A helical minibinder against a bacterial DUF447 family protein

The starting design was a 65-residue minibinder that lay against its target, a bacterial DUF447 family protein, mainly through its second helix. All structures and binding effects described here are model predictions, and none should be taken as an experimental finding.

Target sequence: MAIYEAVLTTKWEDRMNIAPMGIRFVGSEAILLSVFKTSHTHDFLINTGVAVVNFVDNVEIIAKSVLGDEVFPWDPAEKVDGWVLRDAYMYFEVRSVDYKDIGSRGLFRMEILLKKTRRVPFLFNRASFAVIEGAIKVSRLGVYREEEIASFFRIFEPIVLKTGGEREMRAWNFLVSFLKKEGIL

Starting design: MKFDKEDVRDLAQYYHENYGYTLDDGNDFVETILLMEEKGDKLTPDQRRALEELKRVAKKFRKRR

Predicted structure:
């Protein structure tokens, strides 16, 4: 089953949250989000039932959203009480219509209330894909073995150096710096 | 076909062993497909193939019960 990479933005009272999020489509009008029950995203969704799904081609946003406290330029959402990333090339405004506790995660069924396309996304880039996978591994430090994470970064660094532009390099260096602080690299 | 908790556990283990999923990712994948089937969602060809694999594998594990 295909999983598409996005950045989920949520708002609860005066608090704003951002996190990378894999999404699964259910027809043209709904998506499924599988969200760790210990995450801020889960807390926000349980309490508000709404979110914005941002599709970005700037992987620096994905890498930096891993920590959940970064704020990027944004606009207010139209249909939900939420916020939209200005750099998103496309986004959905969504509302929860069902929830299932599946263990470590909650499975949210979200109705799509609004779809917007702003611009054509950038072309495929190998460094961008390495950054996305790297960001996912960093977000799951307690799940992956530290050696597995370190090995991924060593193997893929040459690809990032060879094919990365300025944004991909900033994103990669952000992830590497974090892992060095954690003692993994 | 209806799947019980033991089926889901066996299927998550199968995906862990055969596709390199973590047990958590295997559980997530299995629960997602089964929920879509339960809700009567229209499955894509890829999702349909995944569901049929889940059925075949679950039947194999059930033979040991």
């Amino acid at each position: 089953m295909a999983i598409y990479e996005a950045v989920l933005t949520t708002k609860w009272e005066d608090r704003m949250n951002i996190a990378p999020m894999g999404i699964r489509f259910v027809g043209s009008e709904a998506i499924l989000l599988s969200v760790f029950k210990t995450s801020h995203t889960h807390d926000f969704l349980i309490n508000t039932g709404v979110a914005v799904v941002n599709f970005v081609d700037n992987v620096e946003i994905i890498a930096k959203s891993v920590l959940g406290d970064e704020v990027f330029p944004w606009d207010p959402a139209e249909k939900v009480d939420g916020w939209v990333l200005r750099d998103a090339y496309m986004y959905f405004e969504v509302r929860s219509v069902d929830y299932k506790d599946i263990g470590s995660r909650g499975l949210f069924r979200m109705e799509i209330l609004l779809k917007k396309t702003r611009r054509v996304p950038f072309l495929f880039n190998r460094a961008s894909f390495a950054v996305i996978e790297g960001a996912i591994k960093v977000s799951r430090l307690g799940v992956y073995r530290e050696e597995e994470i370190a090995s991924f970064f060593r193997i893929f660094e040459p690809i990032v150096l060879k094919t990365g532009g300025e944004r991909e390099m900033r994103a990669w260096n952000f992830l590497v710096s974090f892992l060095k602080k954690e003692g993994i690299l | 076909m209806k799947f019980d908790k033991e089926d889901v556990r066996d299927l998550a283990q199968y995906y862990h062993e055969n596709y390199g999923y973590t047990l958590d990712d295997g559980n997530d994948f299995v629960e997602t497909i089964l929920l879509m089937e339960e809700k009567g969602d229209k499955l894509t060809p890829d999702q349909r193939r995944a569901l049929e694999e889940l059925k075949r594998v679950a039947k194999k594990f059930r033979k040991r019960r």

The early part of that helix was acidic. Binder D24, D25, D28 and E31 formed salt bridges with a basic patch made of target R24, K100, R105 and R140. Further along, binder T32, I33, L35 and M36 rested on a surface that included target M1, L32 and L107. Binder K39 paired with target D98, D41 in the following loop paired with target R109, and Q47 on the third helix touched target M1. This design was the initial template, meaning the best design so far, on which each variant was built and against which it was judged.

I33F/K39A was predicted to be strongly deleterious, and the model could not place it reliably. Binder I33 had rested on target M1, where a phenyl ring may have been too bulky, and alanine could not keep the salt bridge from K39 to target D98. Either substitution could have been responsible.

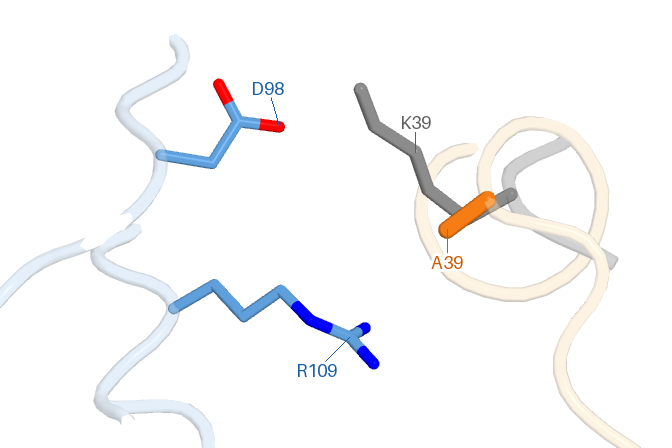
Binder substitution K39A near target D98 and R109, with the old side chain in gray, the new one in orange and target residues in blue. In every panel, a dashed line is a polar contact in that particular model; only those that persist from model to model count as bonds in the text.

D28R/Q47L underperformed badly in silico and gave no dependable binding mode. Binder D28 had bridged target R24 and R105 while hydrogen bonding to S34, so an arginine there would probably be repelled. The accompanying leucine removed the polar group of the residue lying against target M1, at an unknown cost.

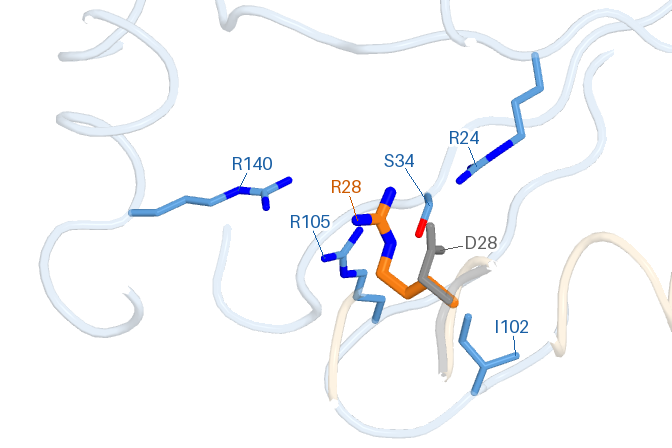
D28R, overlaid on the template's pose, among target R24, S34, I102, R105 and R140.

D25R/E31K was far inferior by the score, with no trustworthy pose. Binder D25 had paired with target R105 and R140, and E31 with target K100. Both substitutions turned an attraction into a likely repulsion.

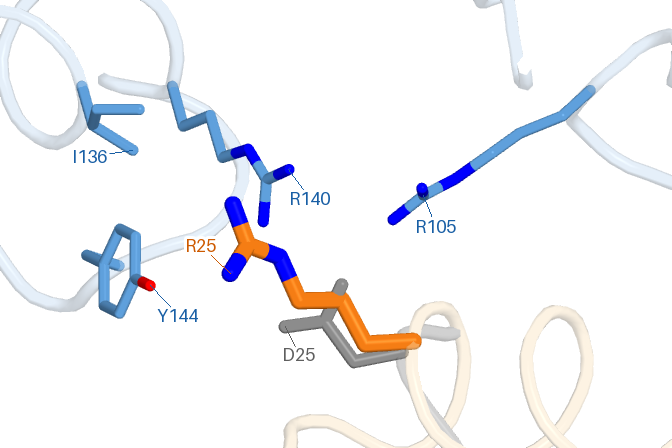
D25R, overlaid on the template's pose, near target R105, R140 and Y144.

D28E/L35W outperformed the template by a wide margin in silico. Binder L35 had touched only target L107, whereas tryptophan spread across L32, L107, R109 and the strand residues D98 to K100, also reaching F108. A broad ring can cover both hydrophobic side chains and the aliphatic stems of charged ones, which plausibly explains the gain, although the substitutions were not tested apart. Binder E28 kept the links to target R24 and S34 and reached I102, but lost the salt bridge to R105. Binder K39 also settled against target R109. This variant became the template.

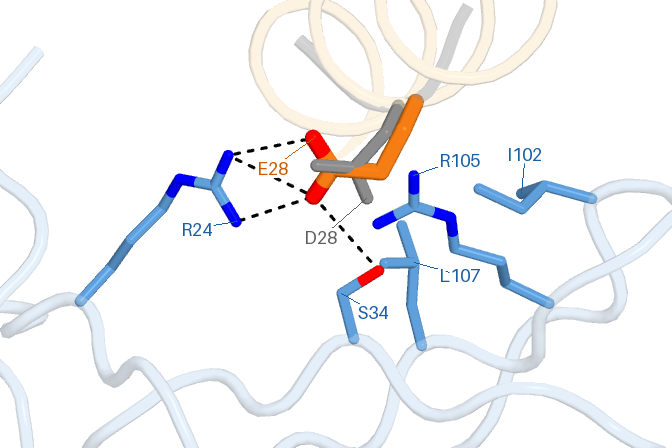
D28E beside target R24, S34, I102, R105 and L107.

D24Y/D41Q was predicted to be severely damaging. Tyrosine merely leaned on target S104, where binder D24 had made a hydrogen bond along with a salt bridge to R105. Glutamine stayed against target V26 but reduced the salt bridge with R109 to a hydrogen bond, and binder K39 lost touch with that arginine. Removing an acid at each end of the interface probably weakened the charge complementarity.

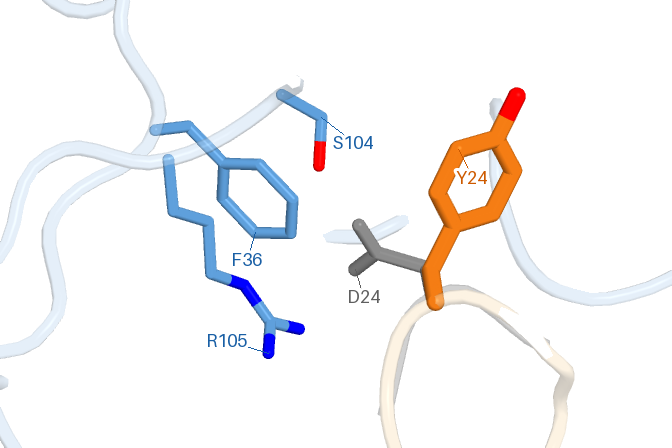
D24Y near target F36, S104 and R105.

D25E/Q47N was predicted to be neutral, so the template was retained. Glutamate gave up the salt bridges to target R105 and R140 and hydrogen bonded to Y144 instead. Asparagine stayed on target M1 and added a hydrogen bond to its backbone. The new bonds may have offset the losses, or a negative charge in this neighborhood may have mattered more than its exact pairing.

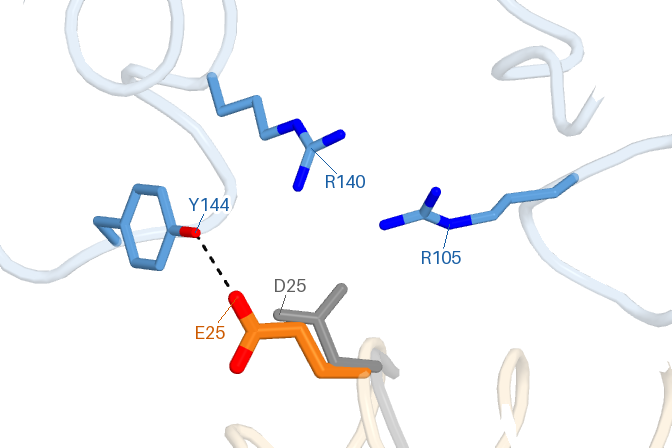
D25E near target R105, R140 and Y144.

For D25W/D41G, the score was much inferior and the complex could not be modelled with confidence. Neither new residue could pair with the target arginines that the aspartates had engaged, R105 and R140 at one end and R109 at the other. Glycine also left no side chain to cover target V26 and may have loosened the binder's loop.

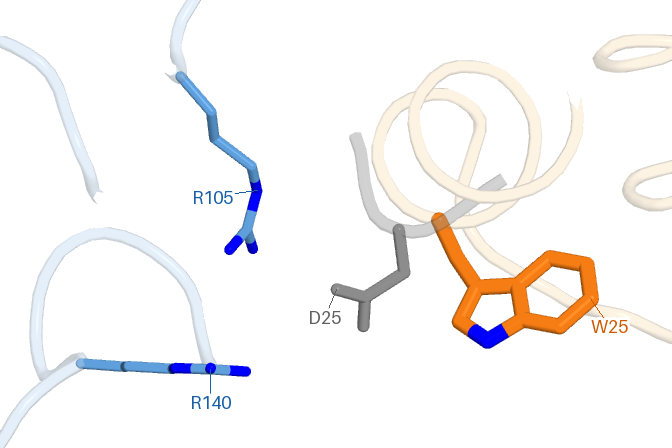
D25W near target R105 and R140.

D24E/M36K underperformed in silico. Binder E24 preserved the bonds to target S104 and R105, and K36 still lay on target L32 while also touching M1. Elsewhere, binder E28 gained a salt bridge to target R105, but T32 lost target R24 and Q47 lost target M1. Placing a charge on a hydrophobic patch is the likelier fault, though the longer acid may have contributed.

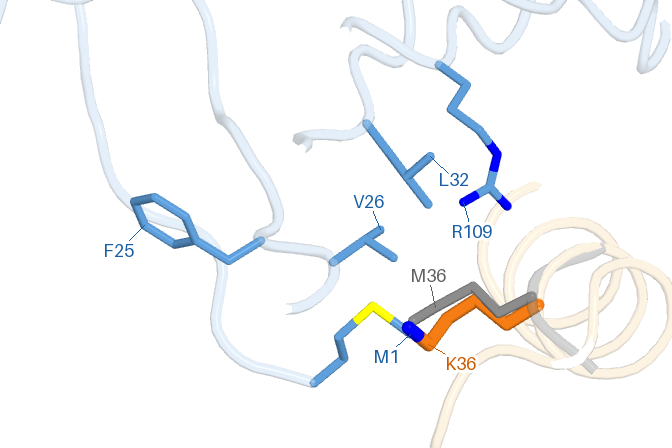
M36K among target M1, V26, L32 and R109.

A strongly deleterious effect was predicted for D25E/D41Y. This time binder E25 held target R140 as well as Y144. Tyrosine lay against target V26 and R109 without the salt bridge, and binder K39 came away from R109. Because D25E had been tolerated alongside Q47N, suspicion falls mainly on the loss of the acid at binder position 41.

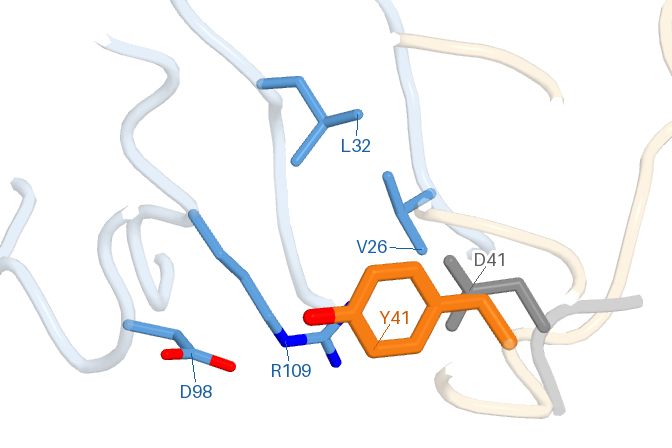
D41Y near target V26, L32, D98 and R109.

W35M/Q47I fell far below the template by the score, and its placement was uncertain. Methionine is hydrophobic but narrow and flexible, and probably could not cover the strand surface around target L107 as the indole had. Yet the starting design had docked with leucine there, so the branched isoleucine beside target M1 may share the blame.

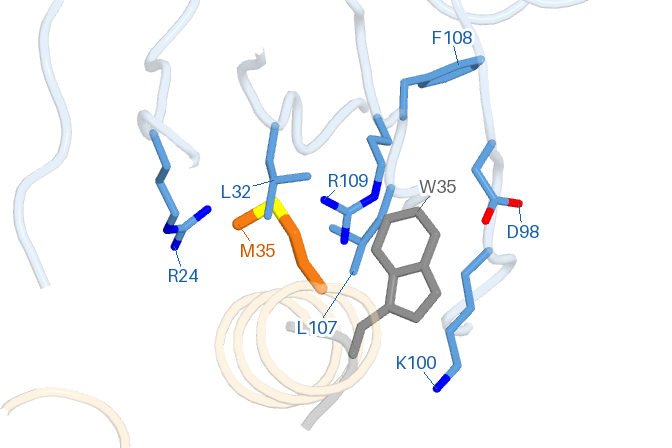
W35M, overlaid on the template's pose, with target L32, D98, K100, L107 and R109.

W35E/K39I was predicted to be very damaging and likewise yielded no reliable complex. Glutamate replaced the binder's broadest packing residue with a charge facing target L32 and L107, close to the acidic D98. Isoleucine also removed the lysine that had paired with D98, so both packing and electrostatics probably suffered.

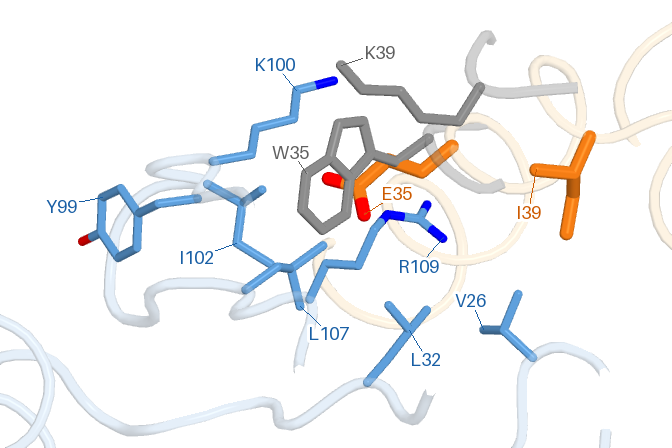
W35E/K39I, overlaid on the template's pose, near target V26, L32, K100, L107 and R109.

In silico, D25Y/D41E underperformed heavily. Tyrosine touched target I3 in place of the salt bridges to R105 and R140. Binder E41 kept both the contact with target V26 and the salt bridge to R109, although K39 lost its contact with R109. A new salt bridge from binder E28 to target R105 did not make up the difference. The missing charge at binder position 25 is the more obvious explanation, but the glutamate cannot be cleared.

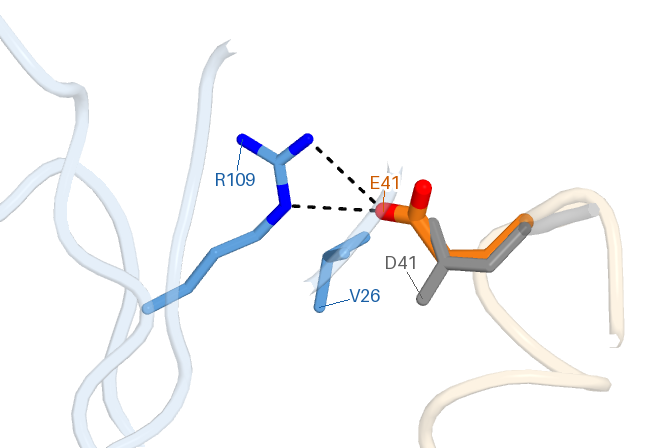
D41E beside target V26 and R109.

T22K/D24Q was inferior by the score. Binder T22, in the loop before the second helix, had made no lasting contact, and lysine reached out to lie on target Y144 and pair with E148. Binder Q24, however, only grazed target F36, S104 and V143. The new peripheral salt bridge apparently did not repay the loss of the aspartate's bonds to target S104 and R105.

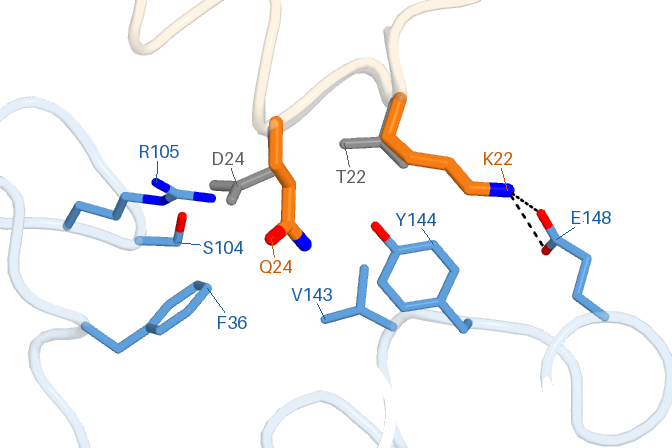
T22K/D24Q near target F36, S104, R105, V143, Y144 and E148.

D24N/N27M was predicted to be deleterious. Asparagine, nearly the same shape as aspartate, hydrogen bonded to target S104 and R105 but had no charge for a salt bridge. Methionine lost the hydrogen bond from binder N27 to the backbone of target I102 and found no stable contact in exchange. Either loss could account for the decline.

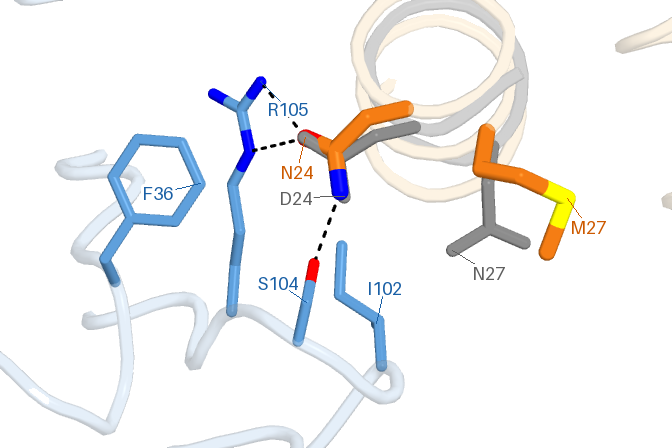
D24N/N27M near target F36, I102, S104 and R105.

T32A/E38D was predicted to be tolerated, with no clear gain, and was not carried forward. Alanine still touched target R24 but no longer M1. Binder E38 had only brushed target K100, and the shorter aspartate did not hold any contact. Meanwhile, binder M36 reached target V26, D46 engaged target M1 and the backbone of A2, and W35 lost target F108. These small rearrangements seem to have balanced out.

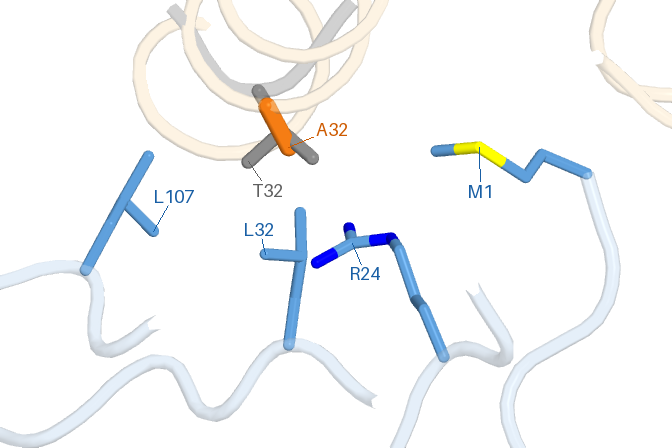
T32A among target M1, R24, L32 and L107.

E28Q/E38M underperformed the template in silico. Glutamine kept hydrogen bonds to target R24 and S34 but lost the salt bridge and the contact with I102, and binder T32 drew away from target R24. Binder M38 made no persistent contact. Since position 38 had contributed little, neutralizing position 28 between the target's arginines is the likelier cause, though both substitutions removed negative charge.

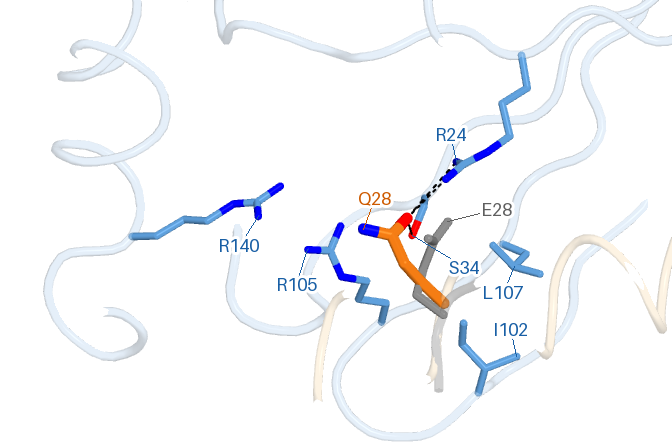
E28Q among target R24, S34, I102 and R105.

E28D/Q47R was superior by the score and became the template. The restored aspartate bridged both target R24 and R105 and kept the hydrogen bond to S34. Arginine stayed against target M1 and was long enough to donate a hydrogen bond to the backbone of target F25. Either could have supplied the gain. That aspartate served well here also suggests that the earlier advance came from L35W rather than D28E.

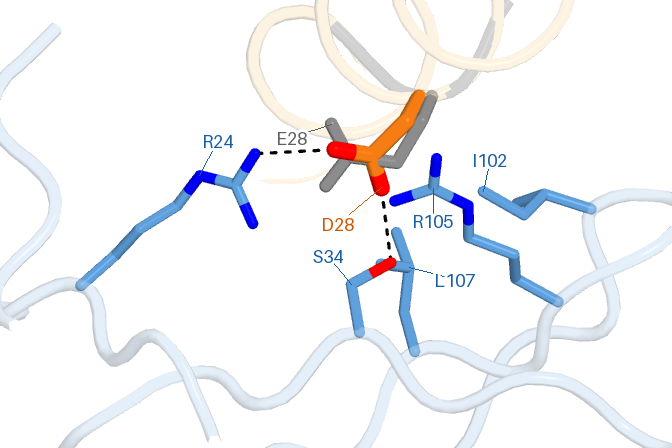
E28D beside target R24, S34, I102, R105 and L107.

This was the best design overall. It differed from the start only by L35W/Q47R, outperformed it by a large margin in silico, and had a confidently modelled interface.

Final design: MKFDKEDVRDLAQYYHENYGYTLDDGNDFVETILWMEEKGDKLTPDRRRALEELKRVAKKFRKRR

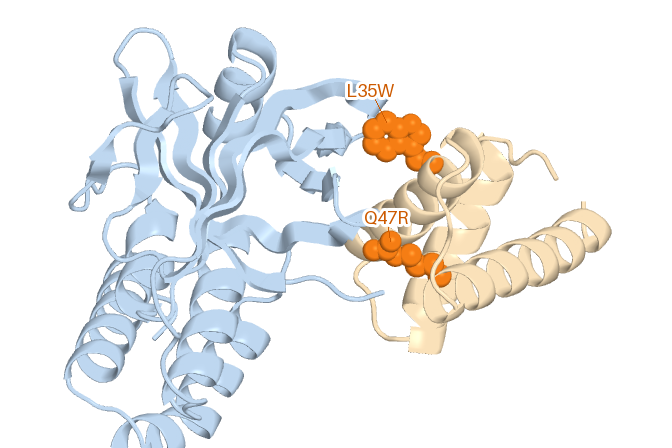
The final complex, with the target in pale blue, the binder in pale orange and the substituted side chains W35 and R47 as orange spheres.

For this target, the predictions favor an acidic helical face against the basic patch: binder D24 at target S104 and R105, D25 near R105 and R140, D28 between R24 and R105, and E31 at K100. Binder D41 makes a further ion pair with target R109. Glutamate could stand in at binder positions 25 and 28, but every variant that neutralized or reversed one of these acids fared worse, albeit always with a second substitution present.

Beside the acids, the predictions favor a large aromatic residue at binder position 35, covering the strands around target L107, with hydrophobic I33 and M36 over target M1 and L32. The best design also kept binder N27 on the backbone of target I102 and K39 at target D98, and used a long hydrogen bond donor at position 47 to reach the backbone of target F25. Binder positions 32 and 38 accepted smaller side chains. The changes to avoid, by these predictions, are positive charges facing the target's arginine cluster, aromatic rings in place of the pairing acids, and charged residues on the hydrophobic surface under binder positions 35 and 36.